Biochemist: The target is a PIN domain-containing protein from the Patescibacteria group: MKITLDSMLFIYLFEADERYLSQVNTLFERVEKGEDEAIISMITPLEVLSAPKLEGSAHLAAFENFFQKTPHLILVPVNWEVMQEAAKLRRKYQHLRTPDSIQIATALVGGSERFVTGDVGLSQLSPPPLPISQLEKN

The starting binder is a nanobody, numbered sequentially: EVQLVESGGGLVQPGGSLRLSCVGSGRTLLILAMGWYRQAPGQEPEFLARISLAGVIKYADSVKGRFTISRDLAKSTVYLQMDYLKPEDTAVYYCNALLVFSTPPAWGQGTQVTVSS

A model of the two together, with the target as the first chain:
Amino acid sequence: MKITLDSMLFIYLFEADERYLSQVNTLFERVEKGEDEAIISMITPLEVLSAPKLEGSAHLAAFENFFQKTPHLILVPVNWEVMQEAAKLRRKYQHLRTPDSIQIATALVGGSERFVTGDVGLSQLSPPPLPISQLEKN
Amino acid sequence: EVQLVESGGGLVQPGGSLRLSCVGSGRTLLILAMGWYRQAPGQEPEFLARISLAGVIKYADSVKGRFTISRDLAKSTVYLQMDYLKPEDTAVYYCNALLVFSTPPAWGQGTQVTVSS
């Protein structure tokens, strides 16, 4: 299945956030095995790698390698087509913020069958722009 | 696969200090977190401390303020500094590591800590 994962899933993984860690590690395991293909916006590594705690970067390379070396993880630039789709989403959903619009637009342009998020607000978009799955707290 | 080897256990008097080390080797997967647990005879394993790849630290309430977790990423090593040790801290201490794409965690063989006069 083609899926898009929002930035918070990567943050939960790298922080080992016990609320979501089992779910997100299982999702990434399916991607690594090729059971799913992950279509990911380039703003995802931007958001993850911008954390101030990475200053001095003893483990910055580990995060970069995860994005670059994980099989079936496809990074999609914010090109003109993604931008146009994001703009359409913002006109349709007046509360949708720019980073979220780019994430969802990337899913649409990349042909993802589902968007996975930890954000209740995105799971409540009506009508949904594509199927949206929300992470559940443990 | 990853191998975890704990060291630094031993006999110490009440009020004393001990520093445990856990060295990971042989891994091909990214380590997301390393942690410490202990198990006394007839007891369930008890979580003590964990440090994630991103540097997020958690302590069990029972050891907060007495135990300090730290790491050396270059050496794939996690440490547990244990201060103000009590007889109730007597247990086998285990290191574990959670690897990306993998469940369950990998475990070390453990190191004995005995707090006794």
């Amino acid at each position: 299945m083609k899926i898009t994962l929002d930035s918070m899933l990567f943050i939960y993984l790298f922080e080992a956030d016990e609320r979501y860690l089992s779910q997100v590690n299982t999702l990434f395991e399916r991607v690594e095995k090729g059971e799913d293909e992950a279509i990911i916006s380039m703003i995802t590594p931007l958001e993850v790698l911008s954390a101030p705690k990475l200053e001095g970067s003893a483990h910055l390379a580990a995060f970069e390698n995860f994005f670059q070396k994980t099989p079936h993880l496809i990074l999609v630039p914010v090109n003109w087509e993604v931008m146009q789709e994001a703009a359409k989403l913002r006109r349709k959903y007046q509360h949708l913020r720019t980073p979220d619009s780019i994430q969802i637009a990337t899913a649409l342009v990349g042909g993802s069958e589902r968007f996975v998020t930890g954000d209740v607000g995105l799971s409540q978009l009506s009508p949904p722009p594509l199927p949206i799955s929300q992470l559940e707290k443990n | 696969e990853v191998q975890l080897v704990e060291s630094g256990g031993g006999l110490v008097q009440p009020g004393g200090s001990l520093r445990l080390s856990c060295v990971g080797s042989g891994r091909t997967l990214l380590i997301l977190a390393m942690g410490w647990y202990r198990q006394a005879p007839g007891q369930e394993p008890e979580f003590l401390a964990r440090i994630s790849l991103a540097g997020v630290i958690k302590y069990a309430d029972s050891v907060k303020g007495r135990f300090t977790i730290s790491r050396d990423l270059a050496k794939s090593t996690v440490y547990l500094q244990m201060d103000y040790l009590k007889p109730e801290d007597t247990a086998v201490y285990y290191c574990n590591a959670l690897l990306v794409f993998s469940t369950p965690p990998a475990w070390g063989q453990g190191t004995q800590v005995t707090v006794s006069s």

Where do they meet?

Structural biologist: On a mostly helical surface, where the target's hydrophobic Leu13, Phe14, Phe28, Phe63 and Phe66 are accompanied by polar Glu15, Glu18 and Asn25. The nanobody's CDR2 lies against target residues 14 to 18, and CDR3 reaches Asn25, Phe28 and Phe66. All structures and binding effects here are computed, not measured.

Biochemist: What does Thr103→Ile do in the binder's CDR3?

Structural biologist: It is predicted to be very harmful. Thr103 only grazes the target's Asn25, yet with isoleucine no reliable complex emerges. A larger, greasier side chain may disturb the loop.

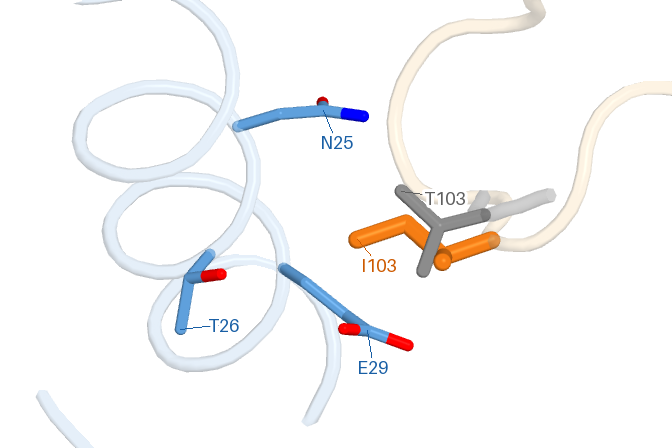
Thr103→Ile near target Asn25, Thr26 and Glu29, with the old side chain gray, the new one orange and target residues blue. Each close-up shows one of several predicted models, with close polar atoms joined by dashes; a bond that most other predictions lack is treated as absent in the text.

Biochemist: And Phe101→Arg, in the same loop?

Structural biologist: That is predicted to do great harm. Phe101 rests against the target's Phe28, Glu29, Glu32, Phe66 and Thr70, while its backbone hydrogen-bonds to Asn25. Arginine leaves the placement uncertain; despite the nearby glutamates, this spot seems to need a hydrophobic ring.

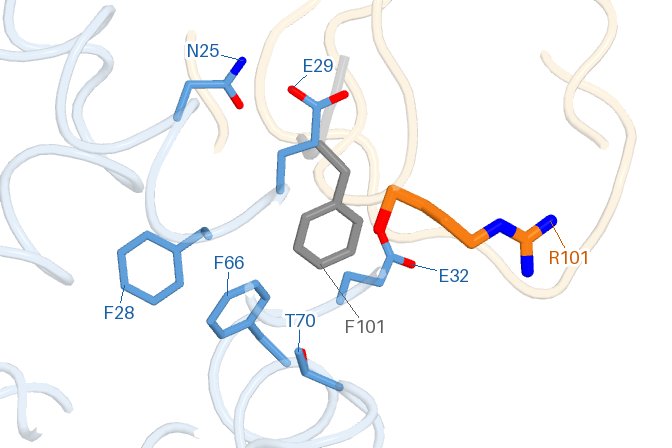
Phe101→Arg among target Phe28, Glu29, Glu32 and Phe66.

Biochemist: How about Phe101→His?

Structural biologist: Also very harmful in the prediction, with no dependable docking. Histidine keeps a ring, but a smaller, more polar one, probably a poor partner for the target's phenylalanines.

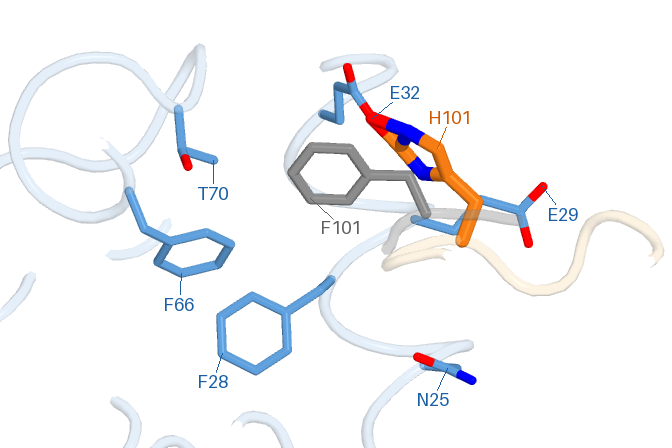
Phe101→His beside target Phe28, Phe66 and Thr70.

Biochemist: What about Ser52→His in CDR2?

Structural biologist: The predicted effect is severely harmful. Ser52 sits against the target's Glu15 and hydrogen-bonds to its backbone. The variant has no convincing fit, perhaps because a ring cannot tuck in so close.

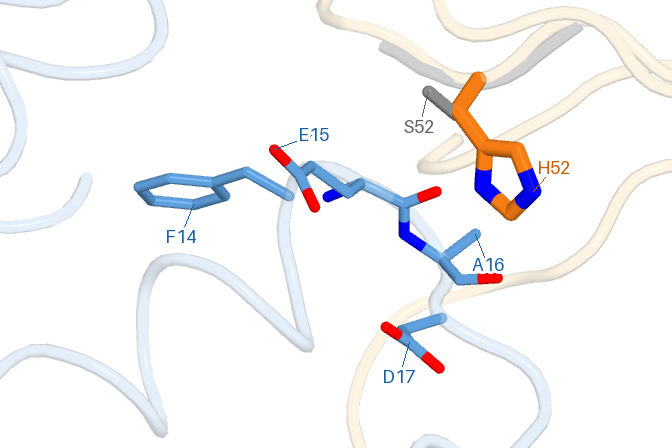
Ser52→His, laid onto the earlier design's pose, near target Phe14, Glu15 and Ala16.

Biochemist: And Leu30→Asn in CDR1?

Structural biologist: It is predicted to be plainly helpful, and becomes the running best. Leu30 leans on the target's Phe66, whereas asparagine makes no lasting contact, and the binder's Leu98 also leaves target Leu21. Those losses don't explain the gain.

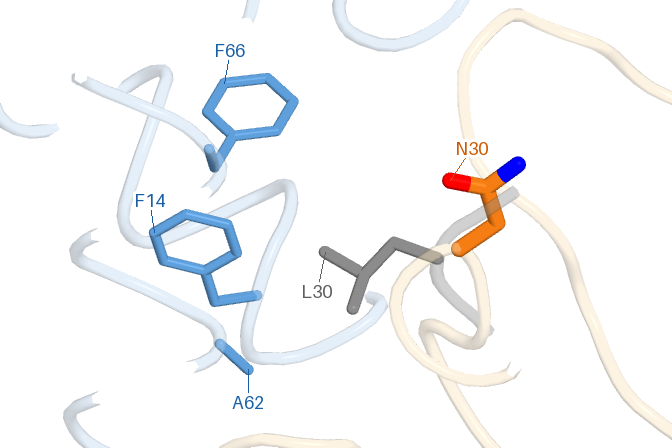
Leu30→Asn near target Phe14, Ala62 and Phe66.

Biochemist: On that background, what does Ser102→Thr do in CDR3?

Structural biologist: It is expected to be very harmful. Ser102 touches the target's Glu29 and makes a backbone hydrogen bond to Asn25. Threonine adds just a methyl, yet the complex becomes uncertain. Branching next to the backbone may strain this stretch.

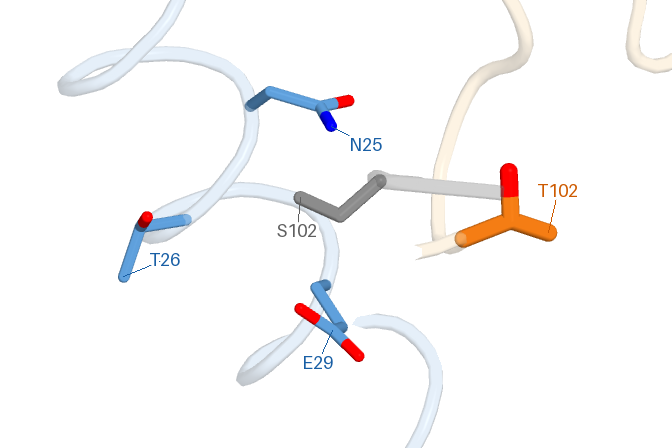
Ser102→Thr beside target Asn25, Thr26 and Glu29.

Biochemist: And Thr103→Ser, next door?

Structural biologist: This is predicted to be very helpful, and is carried forward. Neither residue holds a steady target contact, and framework Arg71 loses its contact with target His59, so the interface offers no explanation. Together with the isoleucine result, it suggests the loop prefers something small and unbranched here.

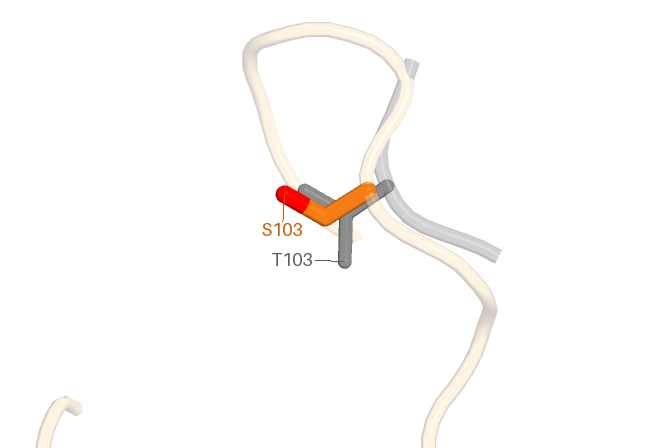
Thr103→Ser, with no target residue close enough to be drawn.

Biochemist: What about Leu29→Gln and Leu32→Ile in CDR1, with Pro104→Arg in CDR3?

Structural biologist: Together they are predicted to be plainly helpful, and all three join the running best. Gln29 gives up leucine's contacts with target Ala62 and Asn65, Ile32 keeps the hydrophobic contact with Leu13, and position 104 has no stable partner before or after. The binder's Val100 gains target Leu13, while Phe101 loses Glu29. No single change can be credited.

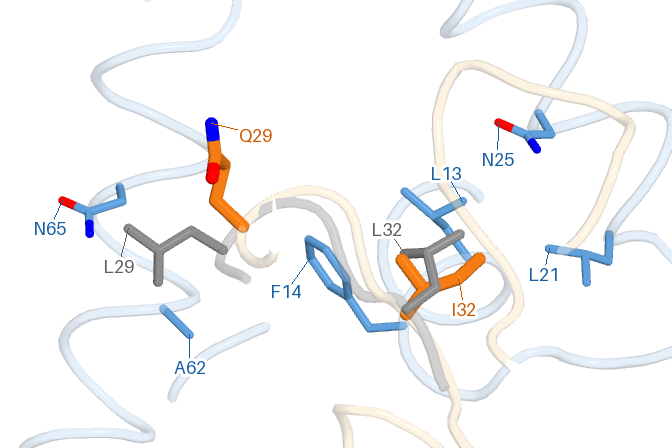
Leu32→Ile and Leu29→Gln near target Leu13, Phe14, Ala62 and Asn65.

Biochemist: And Arg50→Glu, Ser52→Phe and Ala54→Gln, all in CDR2?

Structural biologist: The set is predicted to be very harmful, with no trustworthy complex. Arg50 forms a salt bridge with target Glu18, which glutamate would likely repel. Ser52 and Ala54 nestle against target Phe14 and Glu15, hydrogen-bonding to that backbone, where larger residues may not fit. The blame can't be divided.

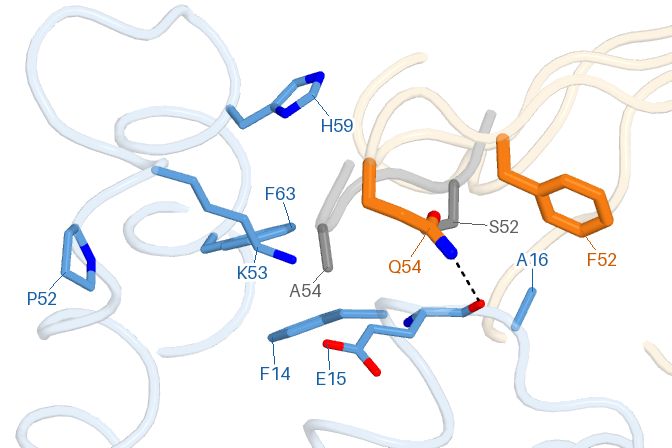
Ala54→Gln and Ser52→Phe near target Phe14, Glu15 and Phe63.

Biochemist: What does Arg50→Lys do alone?

Structural biologist: It is predicted to be harmless, with no clear gain, so Arg50 stays. Lysine keeps the salt bridge to target Glu18 and adds a hydrogen bond to the backbone of Ala16. Either positive side chain appears to serve.

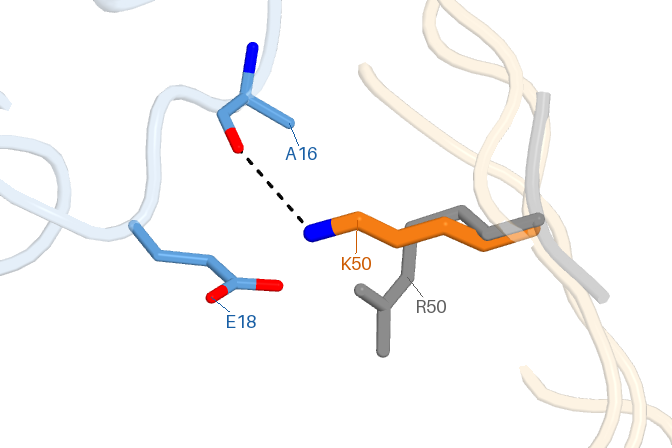
Arg50→Lys beside target Ala16 and Glu18.

Biochemist: How does Val100→Tyr fare in CDR3?

Structural biologist: It comes out as very harmful in the prediction. Valine fits against target Leu13 and Phe66. Tyrosine keeps both and reaches Phe14, but the binder's Leu53 loses its backbone hydrogen bond with that residue. The larger ring may displace CDR2.

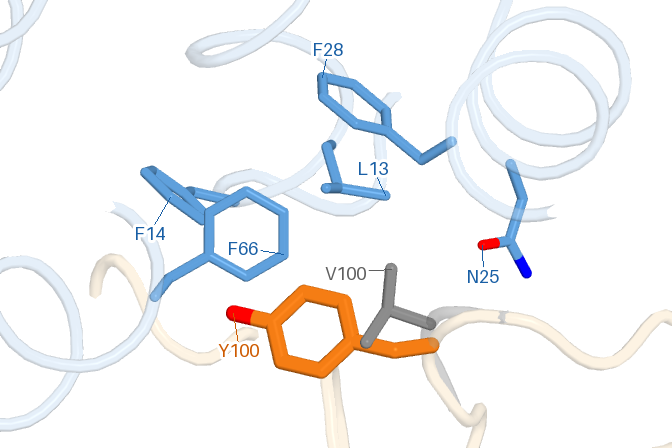
Val100→Tyr among target Leu13, Phe14 and Phe66.

Biochemist: And Ala33→Val, Ser52→Gln and Leu98→Phe, one in each CDR?

Structural biologist: Predicted to be highly harmful, leaving no well-defined arrangement. Ala33 and Leu98 only brush target Ala16, with Leu98 also skimming Leu21, while Ser52 hydrogen-bonds to the backbone of Phe14 and Glu15. Every change adds bulk, so crowding is plausible, though none is isolated.

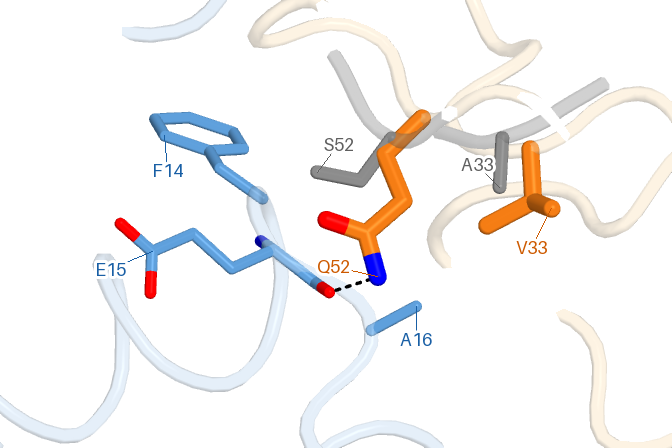
Ser52→Gln and Ala33→Val near target Phe14, Glu15 and Ala16.

Biochemist: What about Leu53→Phe in CDR2?

Structural biologist: It is predicted to be very harmful. Leucine lies against target Phe14 and Phe63, with backbone hydrogen bonds to Phe14 and His59. Phenylalanine touches Ala62 and Phe63 but loses those bonds, and the binder's Arg71 loses its salt bridge to target Glu55. The ring seems too big to seat the same way.

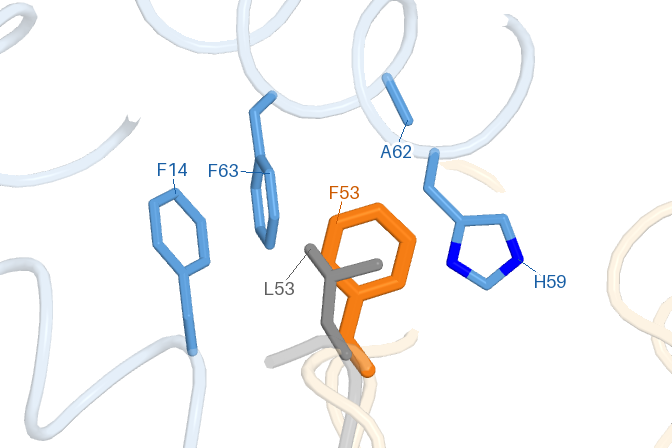
Leu53→Phe among target Phe14, His59, Ala62 and Phe63.

Biochemist: And its neighbour, Ala54→Thr?

Structural biologist: The prediction is again very harmful. Threonine keeps alanine's contacts with target Phe14 and Glu15, adds a hydrogen bond to the Phe14 backbone, and reaches Phe63. But the binder loses the bond from Ser52 to the Glu15 backbone and the bridge from Arg71 to Glu55. Local gains apparently come at the cost of the wider fit.

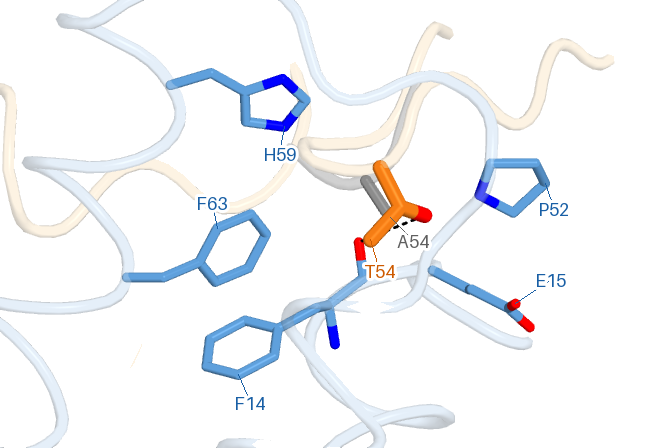
Ala54→Thr near target Phe14, Glu15 and Phe63.

Biochemist: What does Lys58→His do, further along CDR2?

Structural biologist: Great harm is predicted. Lysine pairs with target Glu18, whereas histidine, shorter and mostly neutral, finds no lasting partner. Framework Leu73 gains target Ala58, but Leu53 no longer rests on Phe14 and the Arg71 bridge goes, suggesting that the binder shifts.

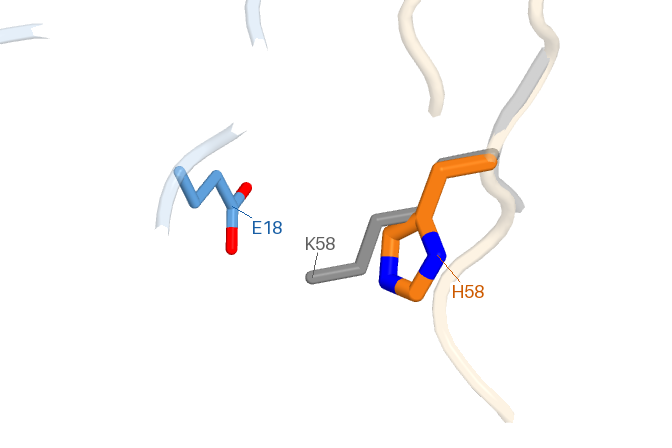
Lys58→His beside target Glu18.

Biochemist: And Lys58→His with Leu99→Asp and Ser102→Phe in CDR3?

Structural biologist: That combination is predicted to be very harmful, and no credible complex forms. Lys58 supplies a bridge to target Glu18, while Leu99 and Ser102 make backbone hydrogen bonds to Asn25. New charge and bulk could distort CDR3, but histidine is already damaging alone, so their share is unknown.

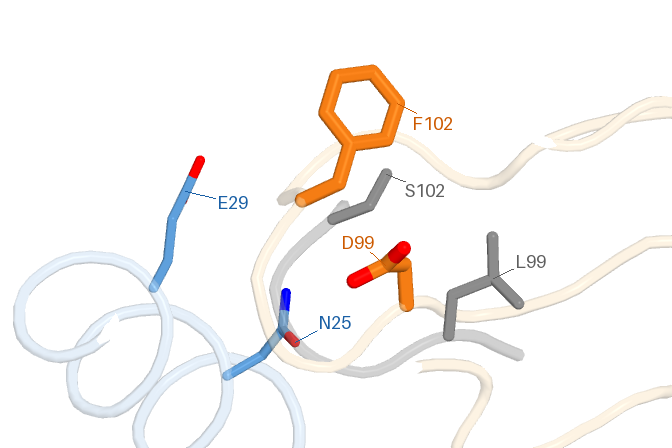
Ser102→Phe and Leu99→Asp near target Asn25 and Glu29.

Biochemist: What about Ala33→Tyr in CDR1?

Structural biologist: It is expected to be very harmful. Alanine hardly reaches target Ala16, while tyrosine presses on Ala16 and Leu21. Framework Leu73 gains target Ala58, and Arg71 trades its Glu55 salt bridge for a hydrogen bond to His59. Filling this space may tilt the nanobody.

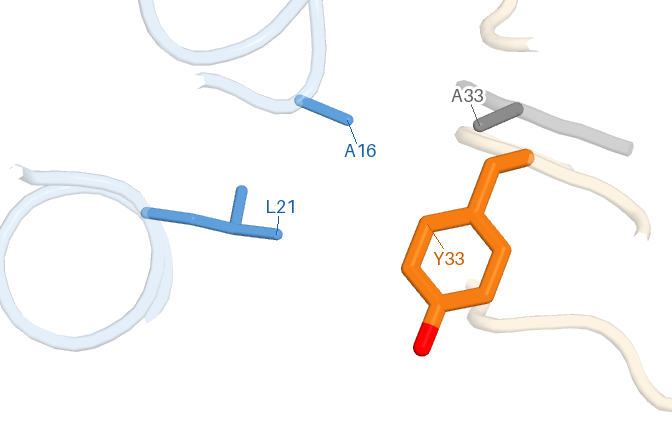
Ala33→Tyr beside target Ala16 and Leu21.

Biochemist: Which design is best overall?

Structural biologist: The one carrying Leu29→Gln, Leu30→Asn, Leu32→Ile, Thr103→Ser and Pro104→Arg. It is predicted to be far better than the start, with a confidently modelled interface: EVQLVESGGGLVQPGGSLRLSCVGSGRTQNIIAMGWYRQAPGQEPEFLARISLAGVIKYADSVKGRFTISRDLAKSTVYLQMDYLKPEDTAVYYCNALLVFSSRPAWGQGTQVTVSS

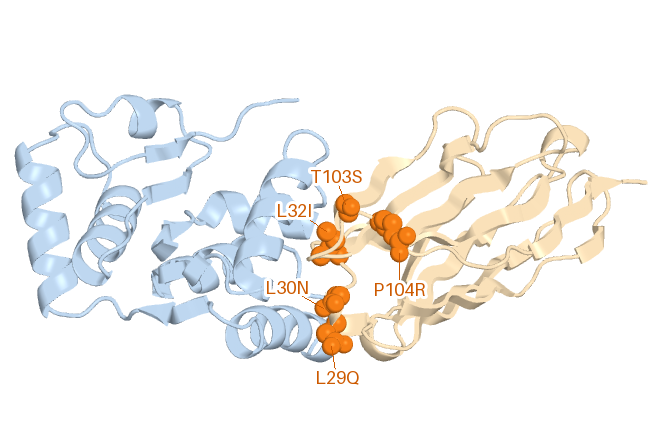
The whole final complex, with the target pale blue, the binder pale orange and side chains that differ from the start as orange spheres.

Biochemist: So what does this target want from a binder?

Structural biologist: The predictions favor a compact CDR2, with Ser52, Leu53 and Ala54 hydrogen-bonding to the target's backbone around Phe14 and Glu15. They favor positive side chains facing its Glu18: arginine or lysine at binder position 50, and lysine at 58. Framework Arg71 pairs with target Glu55, a bridge missing from several poorer variants.

On the hydrophobic patch, they favor Phe101 against target Phe28 and Phe66, and modest aliphatic residues, Val100 and Ile32, against Leu13. The backbone of binder residues 99, 101 and 102 holds target Asn25, with serine preferred at 102 and 103. At the edge of the interface, binder positions 29 and 30 can be polar.

They disfavor polar replacements for Phe101, histidine at 58, and extra bulk at binder positions 33, 52 to 54, 100, 102 and 103. On this surface, a larger side chain that adds contacts tends to cost hydrogen bonds or salt bridges elsewhere.